# Editing a minibinder against a tetratricopeptide repeat protein

The target is a tetratricopeptide repeat protein from Altererythrobacter: MTVVSVPELRNKFSRAARLGPAFAALFLVFALSNSVGSLSKPPPDPRAMMMVQEGQLALSRGDTDGAIDAFEAALALDPGFDEAFVALADATRAQGLTGKSIDYYRRVLEGDPRHFGALAGEGQALAQKGALAKARRNLAVLQSLCGVNCPETVGLRMAINAGPSASLAAEDAGAAPLSN

The starting design is a 66-residue minibinder: RRGTRRGRREELIEEIEAILTIAYALQQAVKERLEAEGVPEGETYRIVKSMDQATSAYVASLKEAA

Predicted starting complex, target first:
Amino acid sequence: MTVVSVPELRNKFSRAARLGPAFAALFLVFALSNSVGSLSKPPPDPRAMMMVQEGQLALSRGDTDGAIDAFEAALALDPGFDEAFVALADATRAQGLTGKSIDYYRRVLEGDPRHFGALAGEGQALAQKGALAKARRNLAVLQSLCGVNCPETVGLRMAINAGPSASLAAEDAGAAPLSN
Amino acid sequence: RRGTRRGRREELIEEIEAILTIAYALQQAVKERLEAEGVPEGETYRIVKSMDQATSAYVASLKEAA
């Protein structure tokens, strides 16, 4: 049954957990009141957030081009919106445009070097290009920050183990590996 | 101005924008609280990401119903 209770260890953790929801609600209200003066970064434009939602919906329908258009519109509304850059990078990476995707992830990482999604996505794009040493550096950072079992860490590890994308090999009909 | 009528679609858009704004503020407040309590960064990230995913799913369902 029931690993949920934790009775032995225990009373101390149980007491804290029982108070957690009510405390969380109270502290949420206080945090919102206090965080107005402590915001170092403006919140995203709500219209840009909506455009990202539209792009995610387009992806769920298989409309990758429509998704990219929506993410680009979000960046036109809010040029610093990290979630939009990551979404755009993910979509262009899925299309095999790994150079573009790396540029988008790097824009996020310039402002937030600890951004888990950008670290994972850049690493996956690097692995797809065969730059496995660089991808492993991103993996090490993710593991230290998010943990070994974090979805971003797991996803990057899987991409490294899978190796370079076959789509990059399509250019070998006359191009050197370093010619882009 | 006051009394300006707006289409039903514009009202939905404004509601979704408000939901996204409130959800973002709540996510940041939760993040800051967990950090203040010393919760490991990975666990904090997972909690906030889970909140974001739930918000996105809810917003998507509202847009489909419209």
């Amino acid at each position: 049954m029931t690993v949920v209770s934790v009775p032995e260890l225990r009373n101390k953790f149980s007491r804290a957990a029982r108070l957690g929801p009510a405390f969380a609600a109270l502290f949420l209200v206080f945090a919102l009141s206090n965080s107005v003066g402590s915001l170092s970064k403006p919140p995203p434009d709500p219209r840009a957030m909506m455009m990202v939602q539209e792009g995610q919906l387009a992806l769920s329908r298989g409309d990758t081009d429509g998704a990219i258009d929506a993410f680009e519109a979000a960046l036109a509304l809010d040029p610093g919106f990290d979630e939009a850059f990551v979404a755009l990078a993910d979509a262009t990476r899925a299309q095999g445009l790994t150079g573009k995707s790396i540029d988008y992830y790097r824009r996020v990482l310039e402002g937030d070097p600890r951004h888990f999604g950008a670290l994972a996505g850049e690493g996956q794009a690097l692995a797809q290009k065969g730059a496995l040493a660089k991808a492993r550096r991103n993996l090490a950072v993710l593991q230290s920050l998010c943990g070994v079992n974090c979805p971003e860490t797991v996803g990057l590890r899987m991409a490294i183990n899978a190796g370079p994308s076959a789509s990059l090999a399509a250019e070998d009909a006359g191009a050197a590996p370093l010619s882009n | 101005r006051r009394g300006t009528r707006r289409g039903r679609r514009e009202e939905l858009i404004e509601e979704i924008e408000a939901i996204l704004t409130i959800a973002y503020a709540l996510q940041q407040a939760v993040k800051e609280r967990l950090e203040a309590e010393g919760v490991p960064e990975g666990e904090t990230y997972r909690i906030v990401k889970s909140m974001d995913q739930a918000t996105s799913a809810y917003v998507a369902s509202l847009k489909e119903a419209a």

Two binder helices meet the target. On helix 1, I13, I16, E17, L20 and Y24 cover a largely nonpolar patch made of target P43, P44, P46, M49, M50 and Q53. On helix 2, E41, Y45 and K49 face a more charged patch around target R114, F116 and E152, while binder S56 and K63 reach target Q53 and E54.

All structures and binding changes here are computed from predicted interfaces, and none is measured. Each design is made from, and compared with, the best one so far, called the reference.

## 1. E41M and D52L

Together, E41M and D52L are expected to hurt badly. In the reference, binder E41 forms a salt bridge with target R114 and rests against F116, while binder D52 sits near a like charge, target E83. Leucine should ease that repulsion, but methionine cannot keep the salt bridge. The design has no reliable predicted pose, and the two effects cannot be separated.

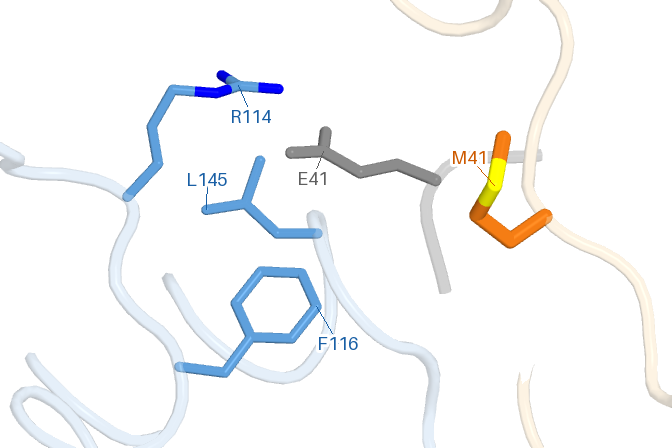
E41M laid onto the reference pose, with the old side chain gray, the new one orange, and target R114, F116 and L145 blue. Only one of the repeated predictions is pictured each time, with dashes for its possible hydrogen bonds; only those that persist from model to model count as bonds in the text.

## 2. Y45H and V59N

Pairing Y45H with V59N is expected to hurt severely. Binder Y45 lies against target F116, C146 and E152 and hydrogen-bonds to E152, whereas binder V59 has no consistent contact. Histidine may be too short to do the tyrosine's work, though the new interface is too uncertain to show this.

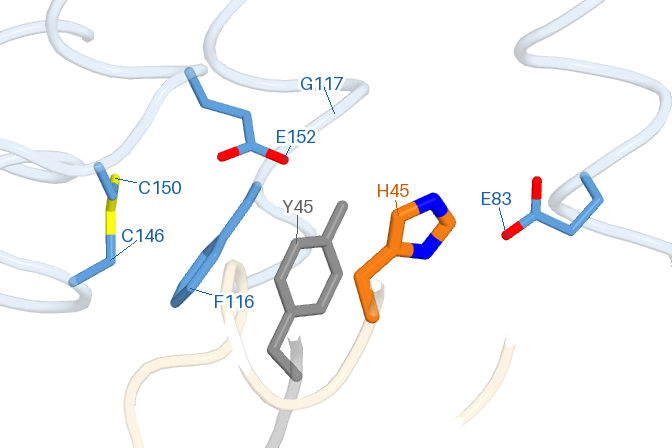
Y45H among target F116, C146 and E152.

## 3. E41R and V59R

E41R and V59R, both on helix 2, are expected to hurt greatly. No dependable pose emerges. Arginine at 41 would turn an attraction to target R114 into a repulsion, a plausible cause, although the added bulk and charge at 59 could also matter.

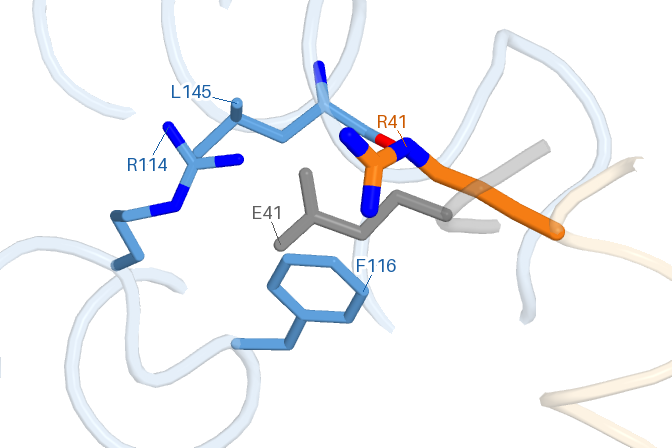
E41R laid onto the reference pose near target R114, F116 and L145.

## 4. E17L

E17L is expected to help, and this design becomes the reference. On helix 1, the glutamate touches only target P46; leucine also reaches R47 and M50. A nonpolar side chain probably suits this proline and methionine surface better than a charge does. The binder shifts too, bringing its I22, Y24 and A25 against target L26, M49 and F30, respectively.

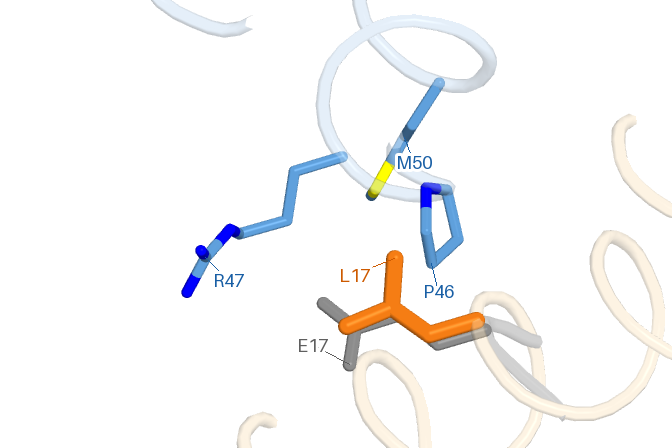
E17L beside target P46, R47 and M50, with the old binder laid onto the new pose.

## 5. K49Y

On its own, K49Y is expected to hurt badly. Binder K49, on helix 2, forms a salt bridge with target E152, and with tyrosine there the binder cannot be placed with confidence. The likely trouble is that a flexible, positive side chain gives way to a neutral ring.

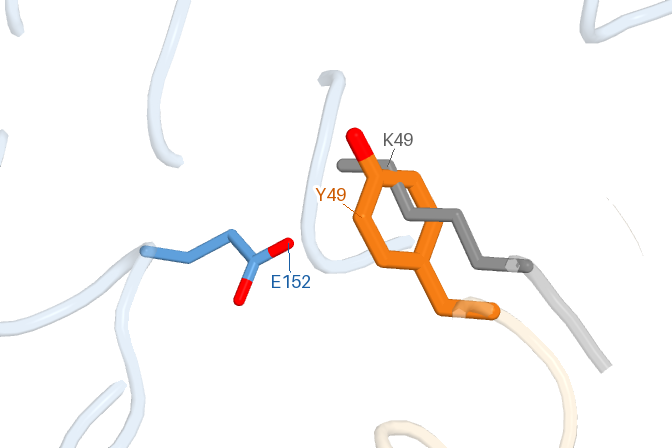
K49Y next to target E152.

## 6. L17Y and E32L

The combination of L17Y and E32L is expected to hurt. Tyrosine still meets target P46, R47 and M50, but the binder moves, and its I22, Y24 and A25 lose the contacts gained in design 4. At 32, leucine gives up the glutamate's faint contact with target S33 and L39. The ring at 17 may be too bulky, though either edit could cause the shift.

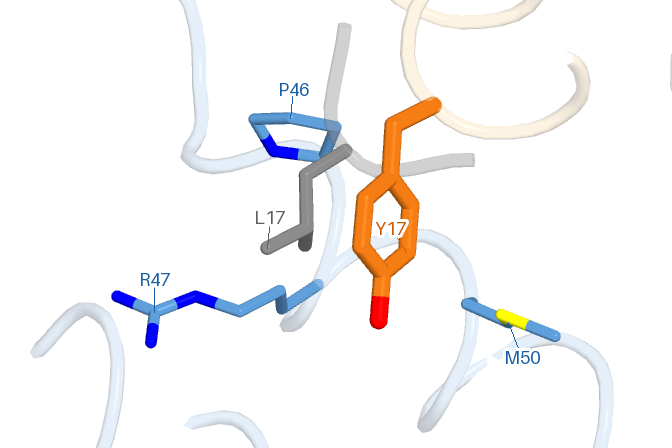
L17Y against target P46, R47 and M50.

## 7. A29L and Y45F

A29L with Y45F is expected to hurt. Phenylalanine stays against target F116 and E152 but lacks the hydroxyl that hydrogen-bonds to E152. On helix 1, leucine loses the alanine's contact with target S33. As the pose adjusts, binder E41 trades target F116 for L145, and binder G42 gains a backbone hydrogen bond to that same leucine. The missing hydroxyl is a reasonable suspect, but it is not tested alone.

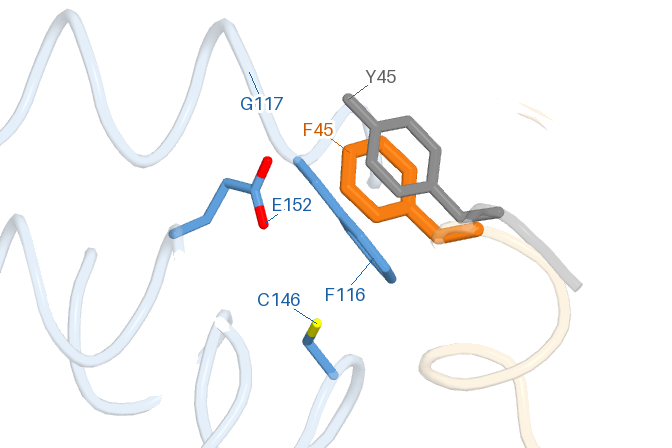
Y45F with target F116, G117, C146 and E152.

## 8. I22P and Y24E

I22P and Y24E are expected to hurt severely. In the reference, binder I22 touches target L26, and binder Y24 lies across target P43, P44 and M49. Proline tends to break a helix, and glutamate puts a charge on a nonpolar surface. Either could explain why this design has no trustworthy pose.

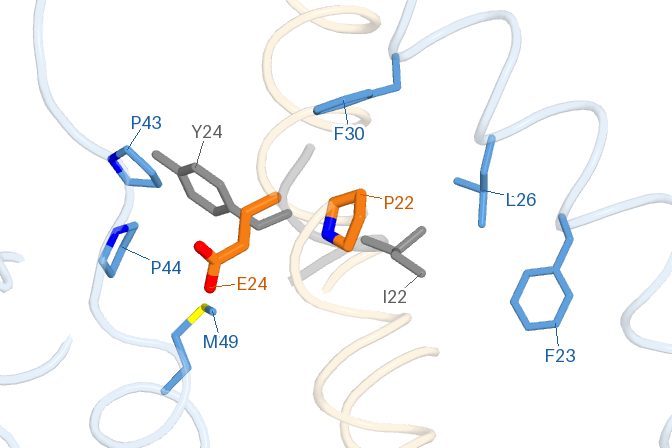
I22P and Y24E laid onto the reference pose near target L26, P43, P44 and M49.

## 9. R46Q and L62K

R46Q and L62K, on helix 2, are expected to help, and both join E17L in the reference. Arginine at 46 rests on target P151, whereas glutamine only grazes C146, C150, P151 and E152. Binder position 62 has no regular partner before or after. The pose moves, separating binder A25 from target F30. These contacts do not explain the gain.

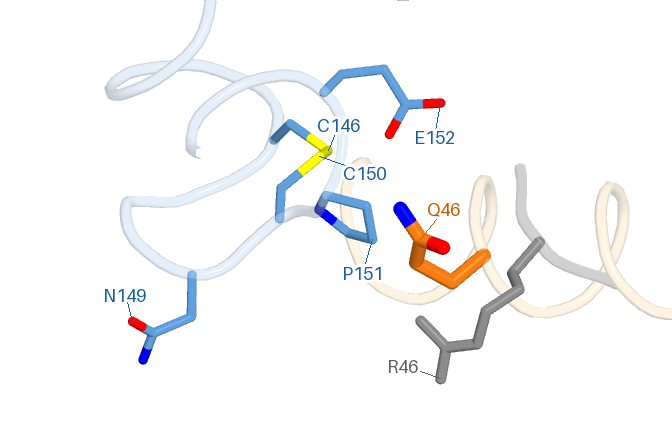
R46Q near target C146, C150, P151 and E152.

## 10. K49L

K49L is expected to hurt greatly. Leucine cannot form the lysine's salt bridge with target E152, and the binder's placement becomes uncertain. An aromatic and an aliphatic replacement now give the same result, suggesting that the positive charge is what matters.

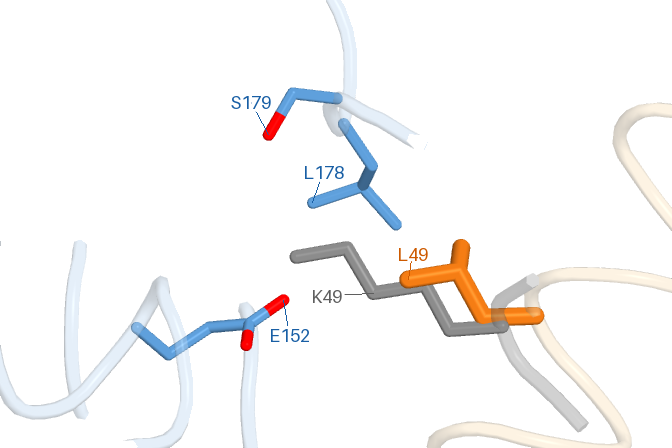
K49L with target E152, L178 and S179.

## 11. Y45V

The single edit Y45V is expected to hurt badly. In a shifted pose, valine still touches target F116 but loses C146 and E152, hydrogen bond included. Alongside the histidine and phenylalanine designs, this suggests that the position needs both a ring's reach and tyrosine's hydroxyl.

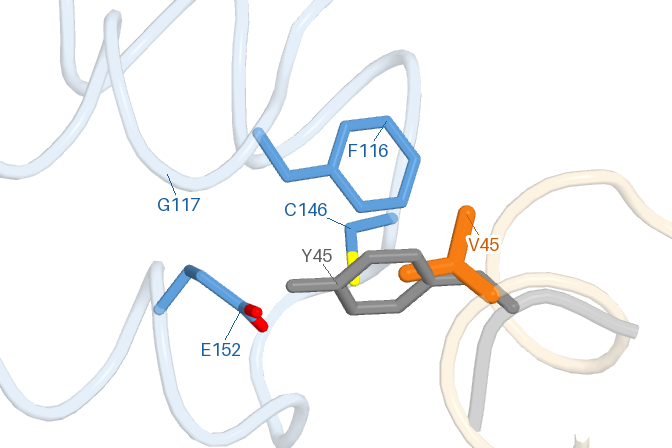
Y45V beside target F116, G117, C146 and E152.

## 12. E15D and E41I

Making E15D and E41I together is expected to hurt. Binder position 15 has no lasting target contact with either side chain. Isoleucine at 41 leans on target R114 as the binder moves, but the salt bridge and the F116 contact are gone. That loss is the likelier cause, and it fits designs 1 and 3, though each includes a second edit.

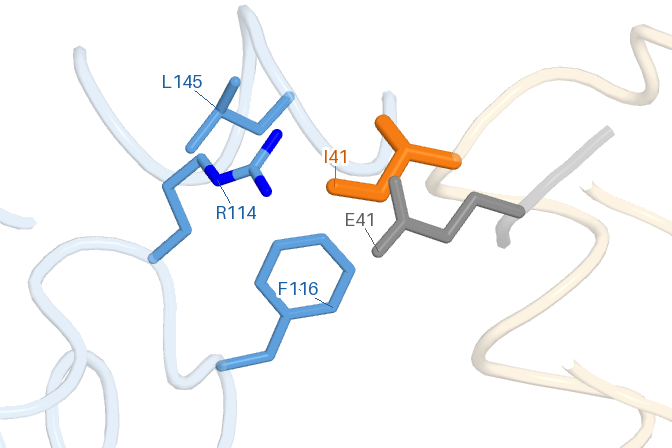
E41I near target R114, F116 and L145.

## 13. K63M

K63M is expected to help and is carried into the reference. Near the end of helix 2, lysine forms a salt bridge with target E54. Methionine instead nestles among target M50, Q53, E54 and L57, while binder L20 regains target Q53 and binder E64 meets target L57. The broader packing apparently outweighs the lost charge pair, so salt bridges need judging one at a time.

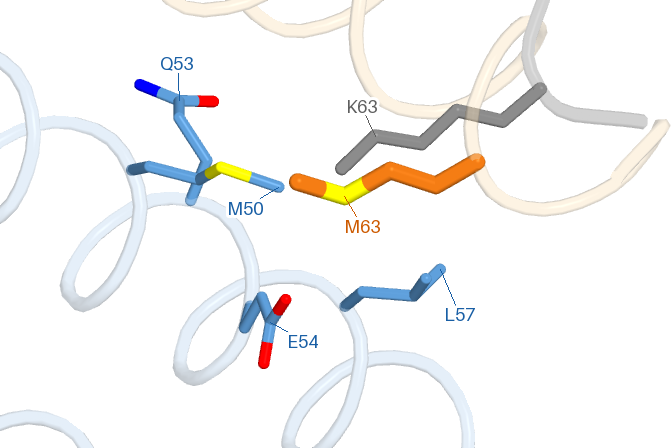
K63M among target M50, Q53, E54 and L57.

## 14. I22E

I22E is expected to make little difference, and the reference stands. By now, binder I22 only brushes target A22 and L26. Glutamate loses even that as the pose shifts, but such marginal contact probably contributes little.

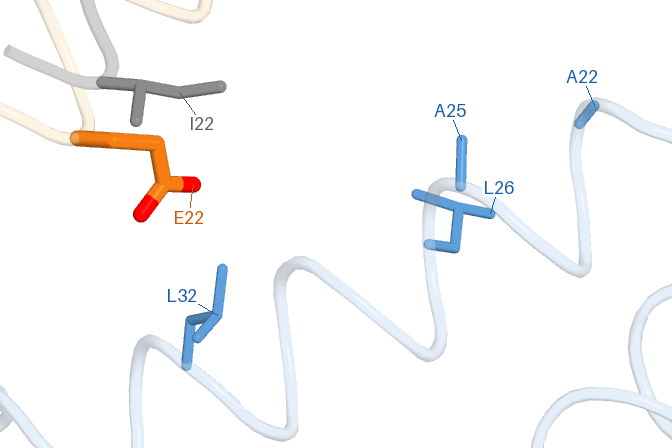
I22E near target A22, A25, L26 and L32.

## 15. E32D and E64I

E32D with E64I is expected neither to help nor to hurt, so neither edit is kept. Binder position 32 swaps a glancing contact with target V36 for one with N34. Isoleucine at 64 touches target L57 just as glutamate does, and a shift takes binder Y24 off target M49. Unlike methionine at 63, this nonpolar replacement finds no new partners.

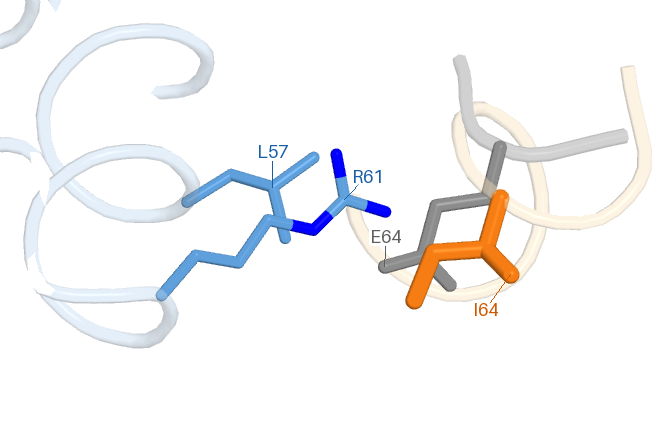
E64I beside target L57 and R61.

## 16. E32A

E32A is expected to leave binding about the same and is not adopted. Glutamate skims target V36, and alanine skims S38. Removing the charge and most of the side chain to so little effect suggests a peripheral position.

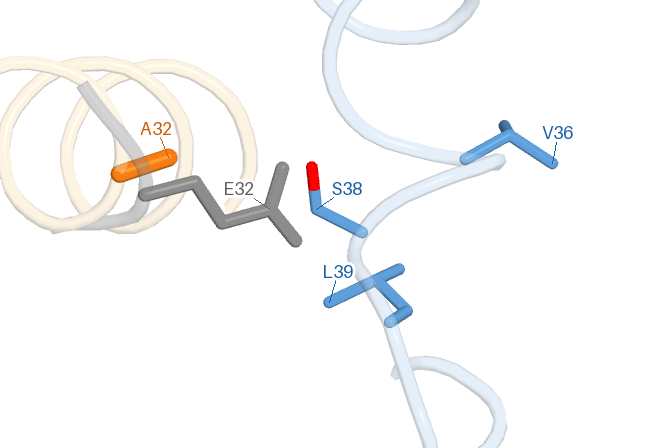
E32A near target V36, S38 and L39.

## What this target wants

The best design overall is design 13, carrying E17L, R46Q, L62K and K63M: RRGTRRGRREELIEEILAILTIAYALQQAVKERLEAEGVPEGETYQIVKSMDQATSAYVASKMEAA

It is predicted to bind far better than the starting design, with a confidently modelled interface.

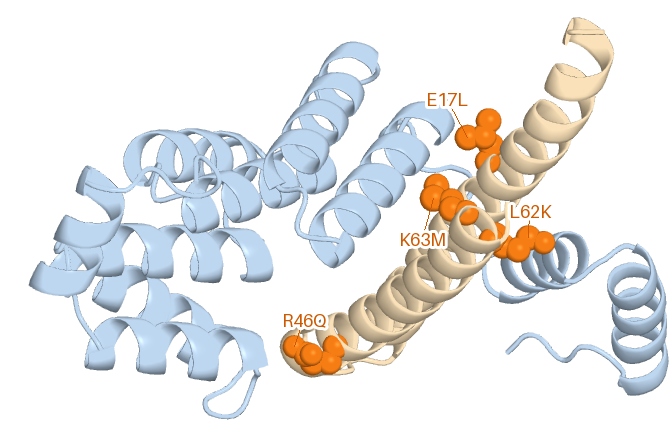
The final complex, with the target pale blue, the binder pale orange, and the side chains changed by E17L, R46Q, L62K and K63M as orange spheres.

Around target P46, M49, M50 and L57, the predictions favor nonpolar side chains that broaden the packing. Binder I13, I16, L17, L20 and M63 converge on target M50, while binder Y24 covers target P43, P44 and M49. Leucine at 17 and methionine at 63 have the clearest support, since each is expected to help as a single edit.

Around target R114, F116 and E152, they favor specific polar partners: a positive lysine at binder position 49, tyrosine at 45 and, on evidence from paired edits only, a negative glutamate at 41. In the final model, binder Q46 also hydrogen-bonds to target E152, binder S56 to target Q53, and the backbone of binder G42 to that of target L145.

The predictions argue against removing the charge at binder position 49 or shrinking Y45. Less directly, they disfavor replacing E41, placing a bulky ring at 17, or combining proline at 22 with an acid at 24. Positions 22 and 32 tolerate some substitution, but nothing tried there brings a predicted gain.